Engineer: The target is a DUF4440 domain-containing protein from Burkholderiaceae.

Target sequence: MNSIVNQVRELEESRWSAMISSDIDRLDILLNDRLSWVHSSGHYDGKTEFLGRMASGKVTYLSIEHSSDARAHGDKTVVVTGLAKMRVLADGREHELKNRYTNVWVNEGGVWQMVGWQSTPVGV

Starting minibinder: QQDEDEEEDRQIRRILILARLLLRLMKKKGVNDKKQLAKVQRMVKKFKRRRKRRRSRRHPDDDDDDDFNPDYYKQLSQELKRRLYKL

Here is the predicted structure of the unmutated complex.
């Protein structure tokens, strides 16, 4: 039996993979309906806006390199902090991003979903 | 046959996700074209029923008179993506 930290690490890998493949169905399962996703530009997306940009092709994640640490806070919350280097195609322009991030996973009714993402640019 | 049933279920699920995203964004952005909103709402309801019938197929005589047409689903998905892009 894996710890909740290991469970969330597997879900994090699934989320990253789904973002690279634009797997909207998988992201719909992993992301909470109340998701707050704050991009490193300061722009805020809810779940619908985040998925809509990917589904429409306005945003495509071309490659993602990441490393992270995950810490449990009780048995229903895992906080993930990390560093991600991404190549992103947005509105026909390729961007290279290097961001420190925090995200939060919660368990509601036995299901783990990500409820928050916040990132801050570092040097690229 | 099994591969076709699984593929059709994936396509219906994709249509439902795209249509629900479109509907939510239209409402959030204050789109006031009631005919277009109702059209998307009807699409969501239609494909929810179709998926429910497929997943509960214990009655072979259920009214499912459409053959699986992957080009139809592909065209519909592309149209929904185009509309999402314009919002």
């Amino acid at each position: 039996m894996n710890s909740i930290v290991n469970q969330v690490r597997e879900l994090e890998e699934s989320r990253w993979s789904a973002m690279i493949s634009s797997d909207i169905d998988r992201l719909d399962i992993l992301l909470n309906d109340r998701l707050s996703w704050v991009h490193s530009s300061g722009h805020y997306d809810g779940k619908t806006e985040f998925l809509g940009r990917m589904a429409s092709g306005k945003v495509t994640y071309l490659s993602i390199e990441h490393s992270s640490d995950a810490r449990a806070h009780g048995d229903k919350t895992v906080v993930v902090t990390g560093l991600a280097k991404m190549r992103v195609l947005a509105d026909g322009r390729e961007h290279e991003l290097k961001n420190r991030y925090t995200n939060v996973w919660v368990n509601e009714g036995g299901v783990w979903q990500m409820v928050g993402w916040q990132s801050t640019p570092v040097g690229v | 046959q099994q591969d076709e049933d699984e593929e059709e279920d994936r396509q219906i699920r994709r249509i439902l996700i795209l249509a629900r995203l479109l509907l939510r964004l239209m409402k959030k952005k204050g789109v006031n074209d009631k005919k277009q909103l109702a059209k998307v709402q009807r699409m969501v309801k239609k494909f929810k029923r179709r998926r429910k019938r497929r997943r509960s197929r214990r009655h072979p005589d259920d009214d499912d008179d459409d053959d699986f047409n992957p080009d139809y689903y592909k065209q519909l998905s592309q149209e929904l993506k185009r509309r999402l892009y314009k919002l």

Analyst: All structures and outcomes here are computed predictions, untested by experiment.

Engineer: What does L21->E do in the binder's first helix?

Analyst: L21 rests against the target's T48 and L51. The variant is a poorer predicted binder, with no reliable placement on the target. Burying a charge against L51 is probably costly.

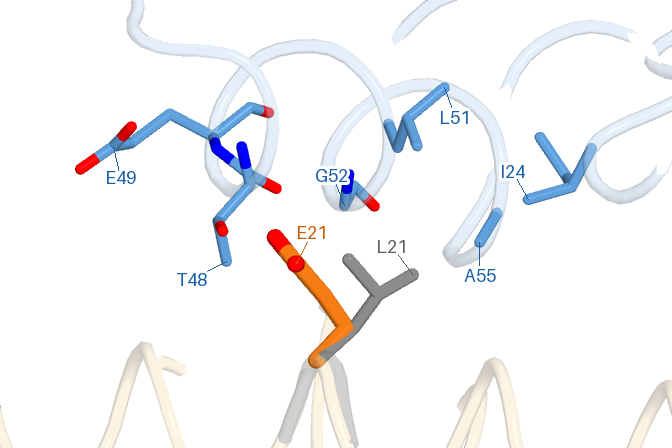
L21->E overlaid on the earlier pose near target T48 and L51, with the old side chain gray, the new one orange and target residues blue. These views use one predicted model apiece and draw its polar contacts as dashes; the text counts only contacts that most of the models share.

Engineer: And L21->T, at the same contact with T48 and L51?

Analyst: That is predicted to be deleterious, and the binding mode becomes uncertain. Threonine is uncharged, but it is shorter, more polar and less suited to helices, so it may fill the space badly.

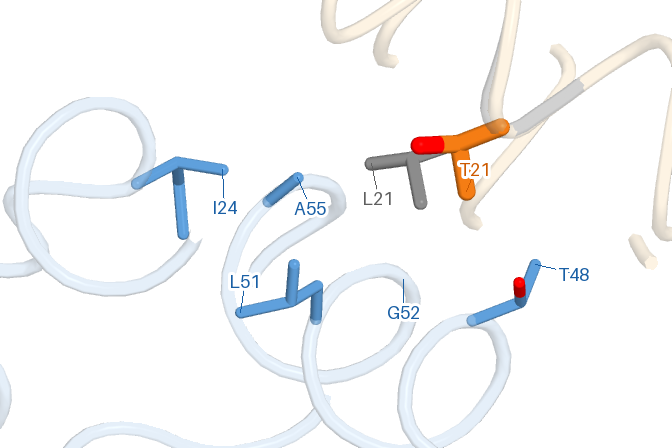
L21->T overlaid on the earlier pose near target T48 and L51.

Engineer: What about Y85->W in the binder's third helix?

Analyst: Y85 lies against the target's S56 and K58, with a backbone hydrogen bond to K58. The substitution is predicted to be neutral. Tryptophan keeps these contacts, and its larger ring seems to add nothing.

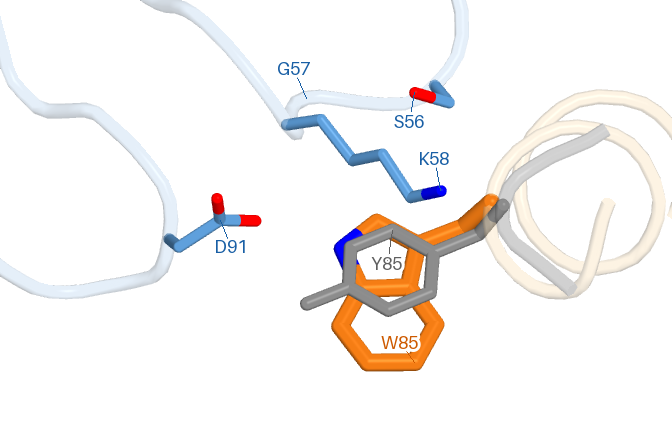
Y85->W beside target S56 and K58.

Engineer: Suppose that tyrosine beside S56 and K58 becomes an acid, Y85->D?

Analyst: This gives a poorer predicted binder that finds no dependable pose. Although aspartate might pair with K58, its charge could be unwelcome near the target's D91 or at the end of the binder's helix.

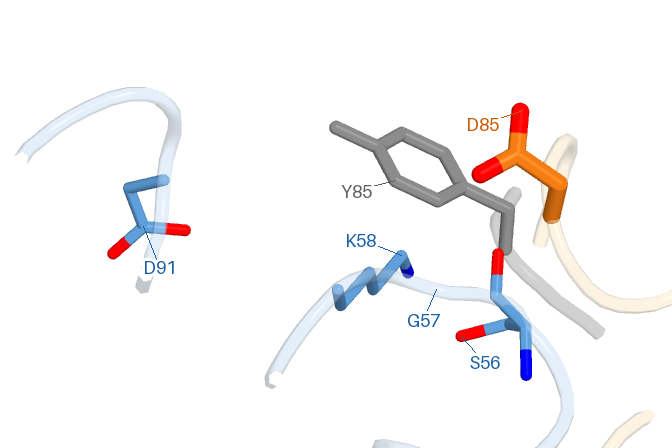
Y85->D near target S56, K58 and D91.

Engineer: How does the neighboring L84->N fare?

Analyst: L84 only grazes the target's A55, S56 and K58. The substitution is predicted to be deleterious, leaving the docking unresolved. Such light contact hardly explains that, though leucine may also stabilize the binder's helix.

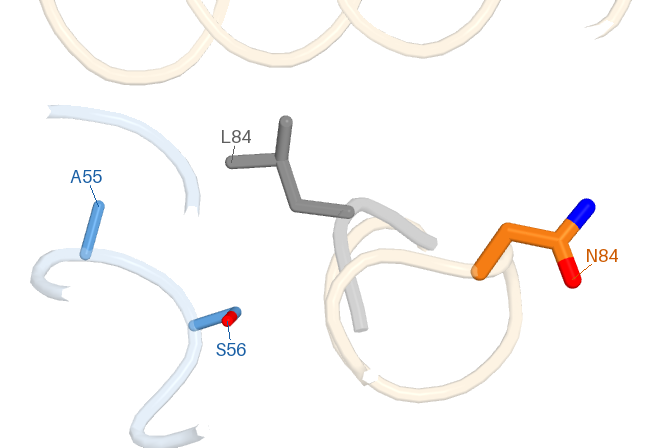
L84->N overlaid on the earlier pose near target A55 and S56.

Engineer: Back in the first helix, what about L21->Q?

Analyst: Replacing the leucine that meets the target's T48 and L51 again yields a poorer predicted binder with no settled pose. Glutamine is uncharged and suits helices, so the common problem with these replacements is probably lost hydrophobic packing.

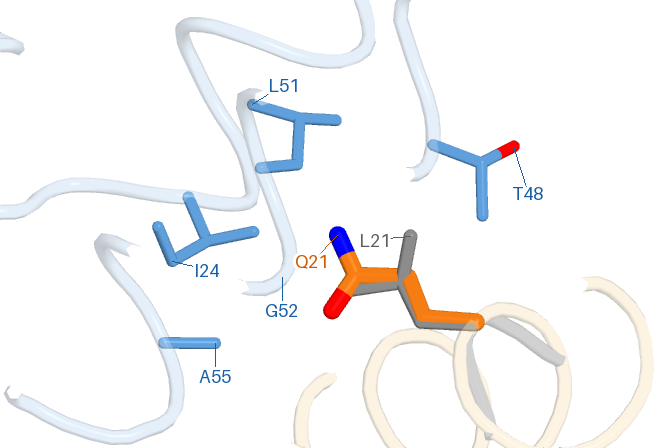
L21->Q overlaid on the earlier pose near target T48 and L51.

Engineer: What happens with the charge reversal R24->E?

Analyst: The binder's R24 leans on the target's T48. This variant is a far better predicted binder and becomes the working design. E24 keeps that contact and adds a hydrogen bond to T48, plausibly because a carboxylate is a good acceptor. Elsewhere, the binder's R14 and R20 gain salt bridges to the target's D25 and D28 respectively, while its I17 loses touch with the target's I24. The benefit may therefore extend beyond the hydrogen bond.

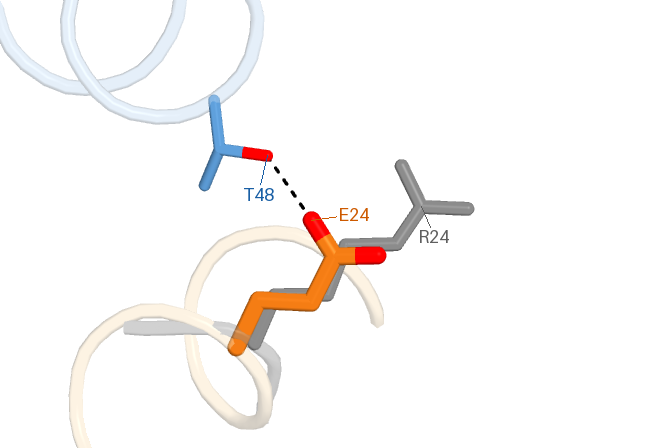
R24->E beside target T48.

Engineer: With E24 in place, what about L18->M together with R58->A?

Analyst: The binder's L18 brushes the target's A55, and its loop residue R58 has no lasting target contact. The pair is predicted to be beneficial, and both join the working design. Flexible M18 settles against A55. The binder's R13 takes over from R14 in pairing with the target's D25, and I17 shifts from the target's D28 back to I24. Closer packing may help, but neither substitution can be credited alone.

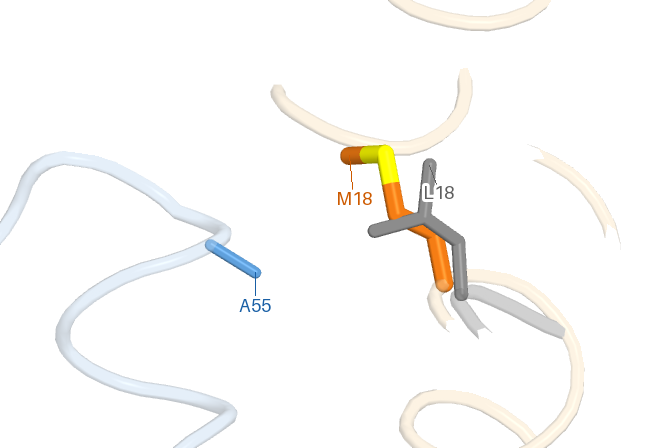
L18->M beside target A55.

Engineer: And L21->F with L25->R?

Analyst: The binder's L21 contacts the target's T48 and L51, and its L25 contacts T48 and E49. The result is a much poorer predicted binder without a credible pose. Phenylalanine may be too bulky, or arginine may spoil a nonpolar contact despite the nearby E49. Either could be responsible.

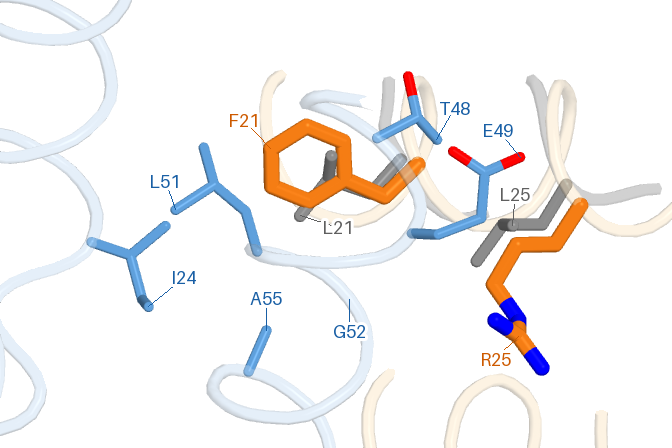
L21->F and L25->R near target T48, E49 and L51.

Engineer: What comes of I17->V and S77->Q?

Analyst: The binder's I17 sits against the target's I24 and D25, while S77 in the third helix has no stable target contact. Together they make a better predicted binder, so the working design takes both. V17 keeps those neighbors and also touches D28, while Q77 makes no steady contact. The binder's L84 replaces M18 against the target's A55. Valine may allow a closer fit, or glutamine may firm up its helix.

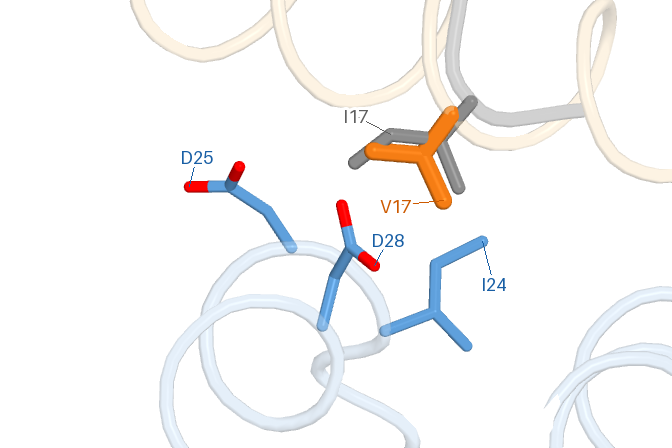
I17->V beside target I24, D25 and D28.

Engineer: What if the ring at 85 goes altogether, with Y85->A?

Analyst: The tyrosine still touches the target's S56 and K58, yet removing it is predicted to be neutral, and the working design keeps Y85. Alanine loses the packing but retains the backbone hydrogen bond to K58. The ring thus looks dispensable, and aspartate's trouble probably came from its charge or poor fit in a helix.

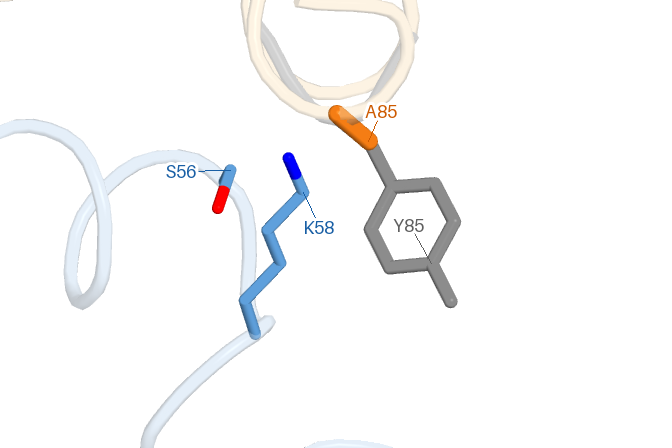
Y85->A beside target S56 and K58.

Engineer: How about D5->Q with Q36->L?

Analyst: These residues, in the binder's first and second helices, have no persistent target contact. Predicted binding is essentially unchanged. Neither replacement engages the target, and neither is kept.

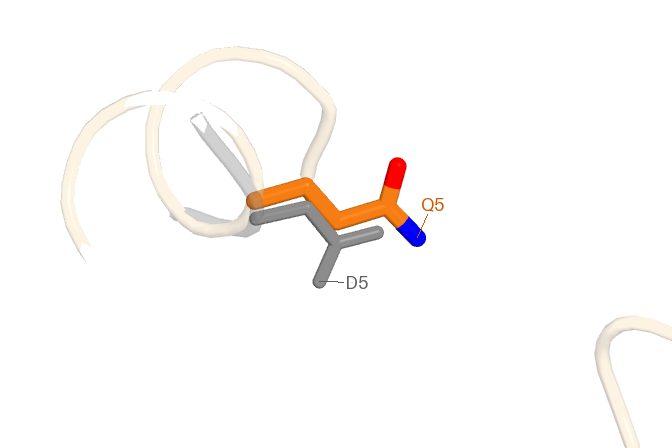
D5->Q, with no target residue close enough to show.

Engineer: And D5->Q alone?

Analyst: D5 lies away from the target, and the substitution is predicted to be neutral. Q5 stays clear too, which suggests the previous pair was not hiding opposing effects.

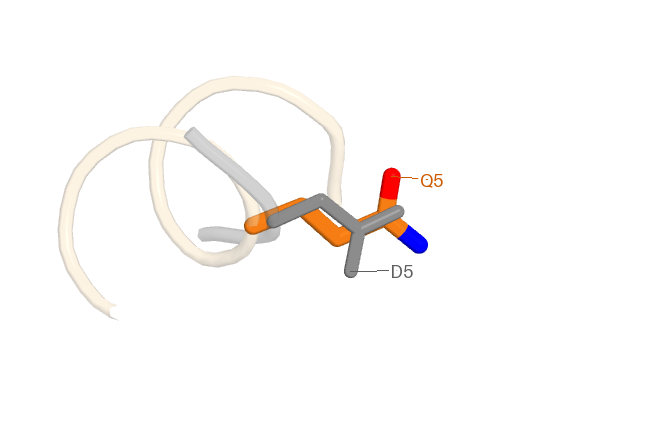
D5->Q, with no target residue nearby.

Engineer: What do Q2->K and L23->M do?

Analyst: Both positions are in the binder's first helix, without regular target contact. The variant is neither a better nor a poorer predicted binder and is set aside. The new side chains also stay off the interface, which likely explains it.

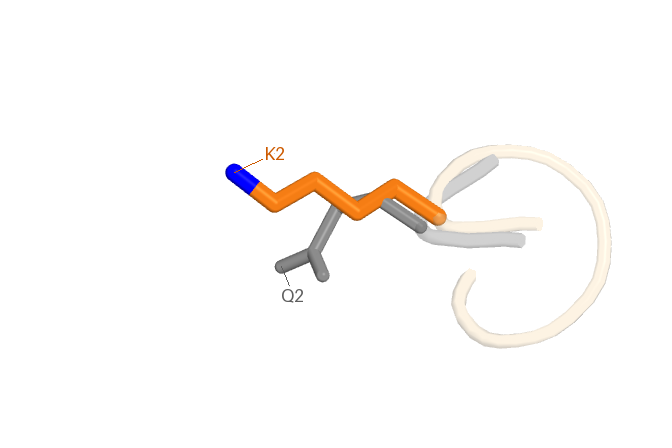
Q2->K, with no target residue in range.

Engineer: Then V17->R with K81->N?

Analyst: The binder's V17 nestles against the target's I24, D25 and D28, and its K81 touches S56. This pair is predicted to be strongly deleterious, and no trustworthy pose emerges. Arginine might complement the aspartates, but may not fit where valine does. Asparagine could also lose the S56 contact or weaken the helix, so the cause is unresolved.

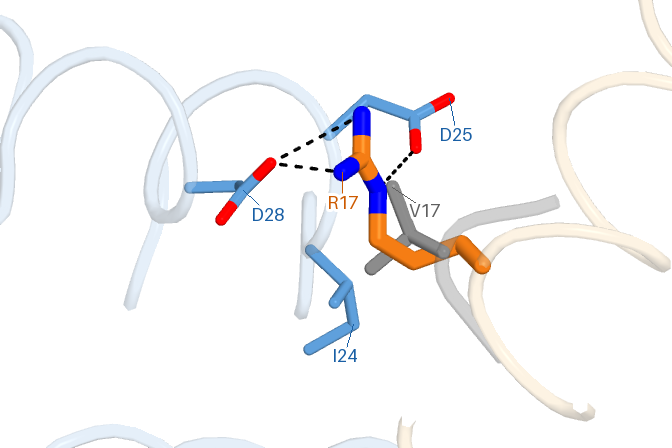
V17->R near target I24, D25 and D28.

Engineer: What about L25->H and L84->I?

Analyst: In the working design, L25 meets the target's T48, and L84 meets A55 and S56. The variant is a far poorer predicted binder. H25 still touches T48, while I84 keeps S56 and trades A55 for G52. Histidine's polarity or isoleucine's branching may worsen the fit, but the contacts alone don't explain so large a drop.

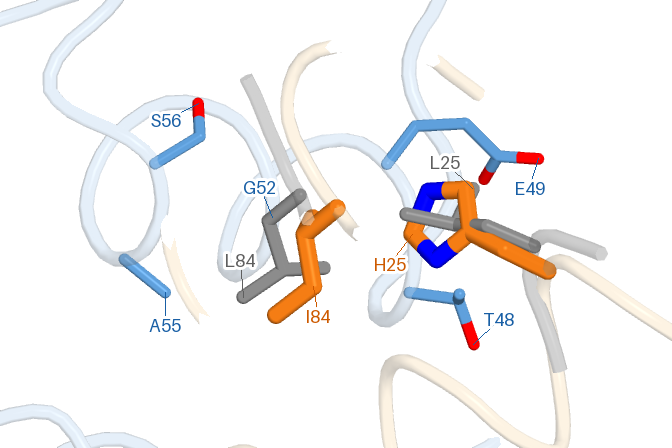
L25->H and L84->I near target T48, G52, A55 and S56.

Engineer: And D62->E?

Analyst: D62 is in a binder loop with no consistent target contact. The substitution is predicted to be neutral and is not kept. E62 preserves the charge and likewise stays off the target.

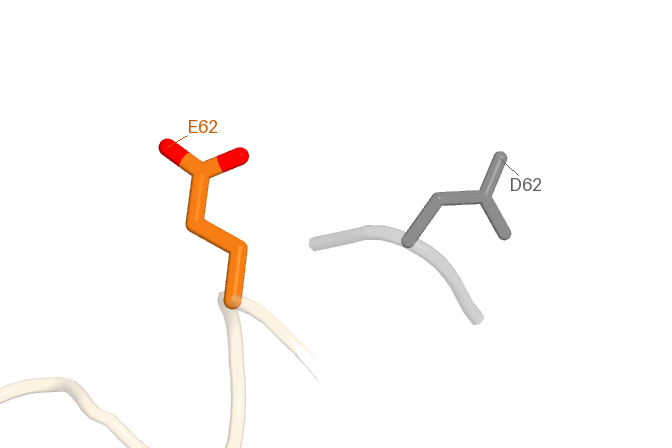
D62->E with the old binder overlaid on the new pose and no target residue nearby.

Engineer: Which design comes out best overall?

Analyst: The one carrying I17->V, L18->M, R24->E, R58->A and S77->Q. It is a far better predicted binder than the starting design, with a confidently modelled interface.

Final sequence: QQDEDEEEDRQIRRILVMARLLLELMKKKGVNDKKQLAKVQRMVKKFKRRRKRRRSRAHPDDDDDDDFNPDYYKQLQQELKRRLYKL

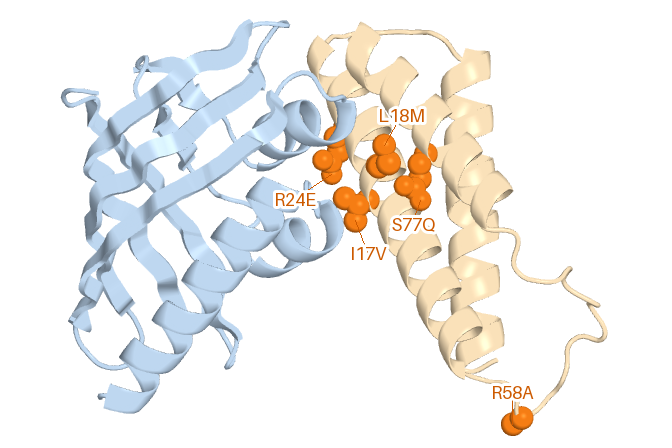
The final complex, with the target pale blue, the binder pale orange and side chains that differ from the start as orange spheres.

Engineer: So what does this target want from a binder?

Analyst: The predictions favor a first helix with a nonpolar center: leucine at 21 against the target's T48 and L51, leucine at 25 against T48, and a compact hydrophobic residue at 17 against the target's I24. Glutamate at binder position 24, hydrogen-bonded to T48, is the clearest single gain. Around that center, the binder's basic R13, R20 and K28 pair with the target's D25, D28 and E49 respectively, and R14 hydrogen-bonds to the target's S22 backbone, though none was varied.

In the binder's third helix, the predictions favor keeping K81 and L84 against the target's A55 and S56 patch. Position 85 makes a backbone hydrogen bond to the target's K58 and accepts tyrosine, tryptophan or alanine.

They disfavor polar residues at 21, asparagine at 84 and aspartate at 85. Arginine at 17, phenylalanine at 21, arginine or histidine at 25, asparagine at 81 and isoleucine at 84 are also suspect, though each was seen only alongside another substitution.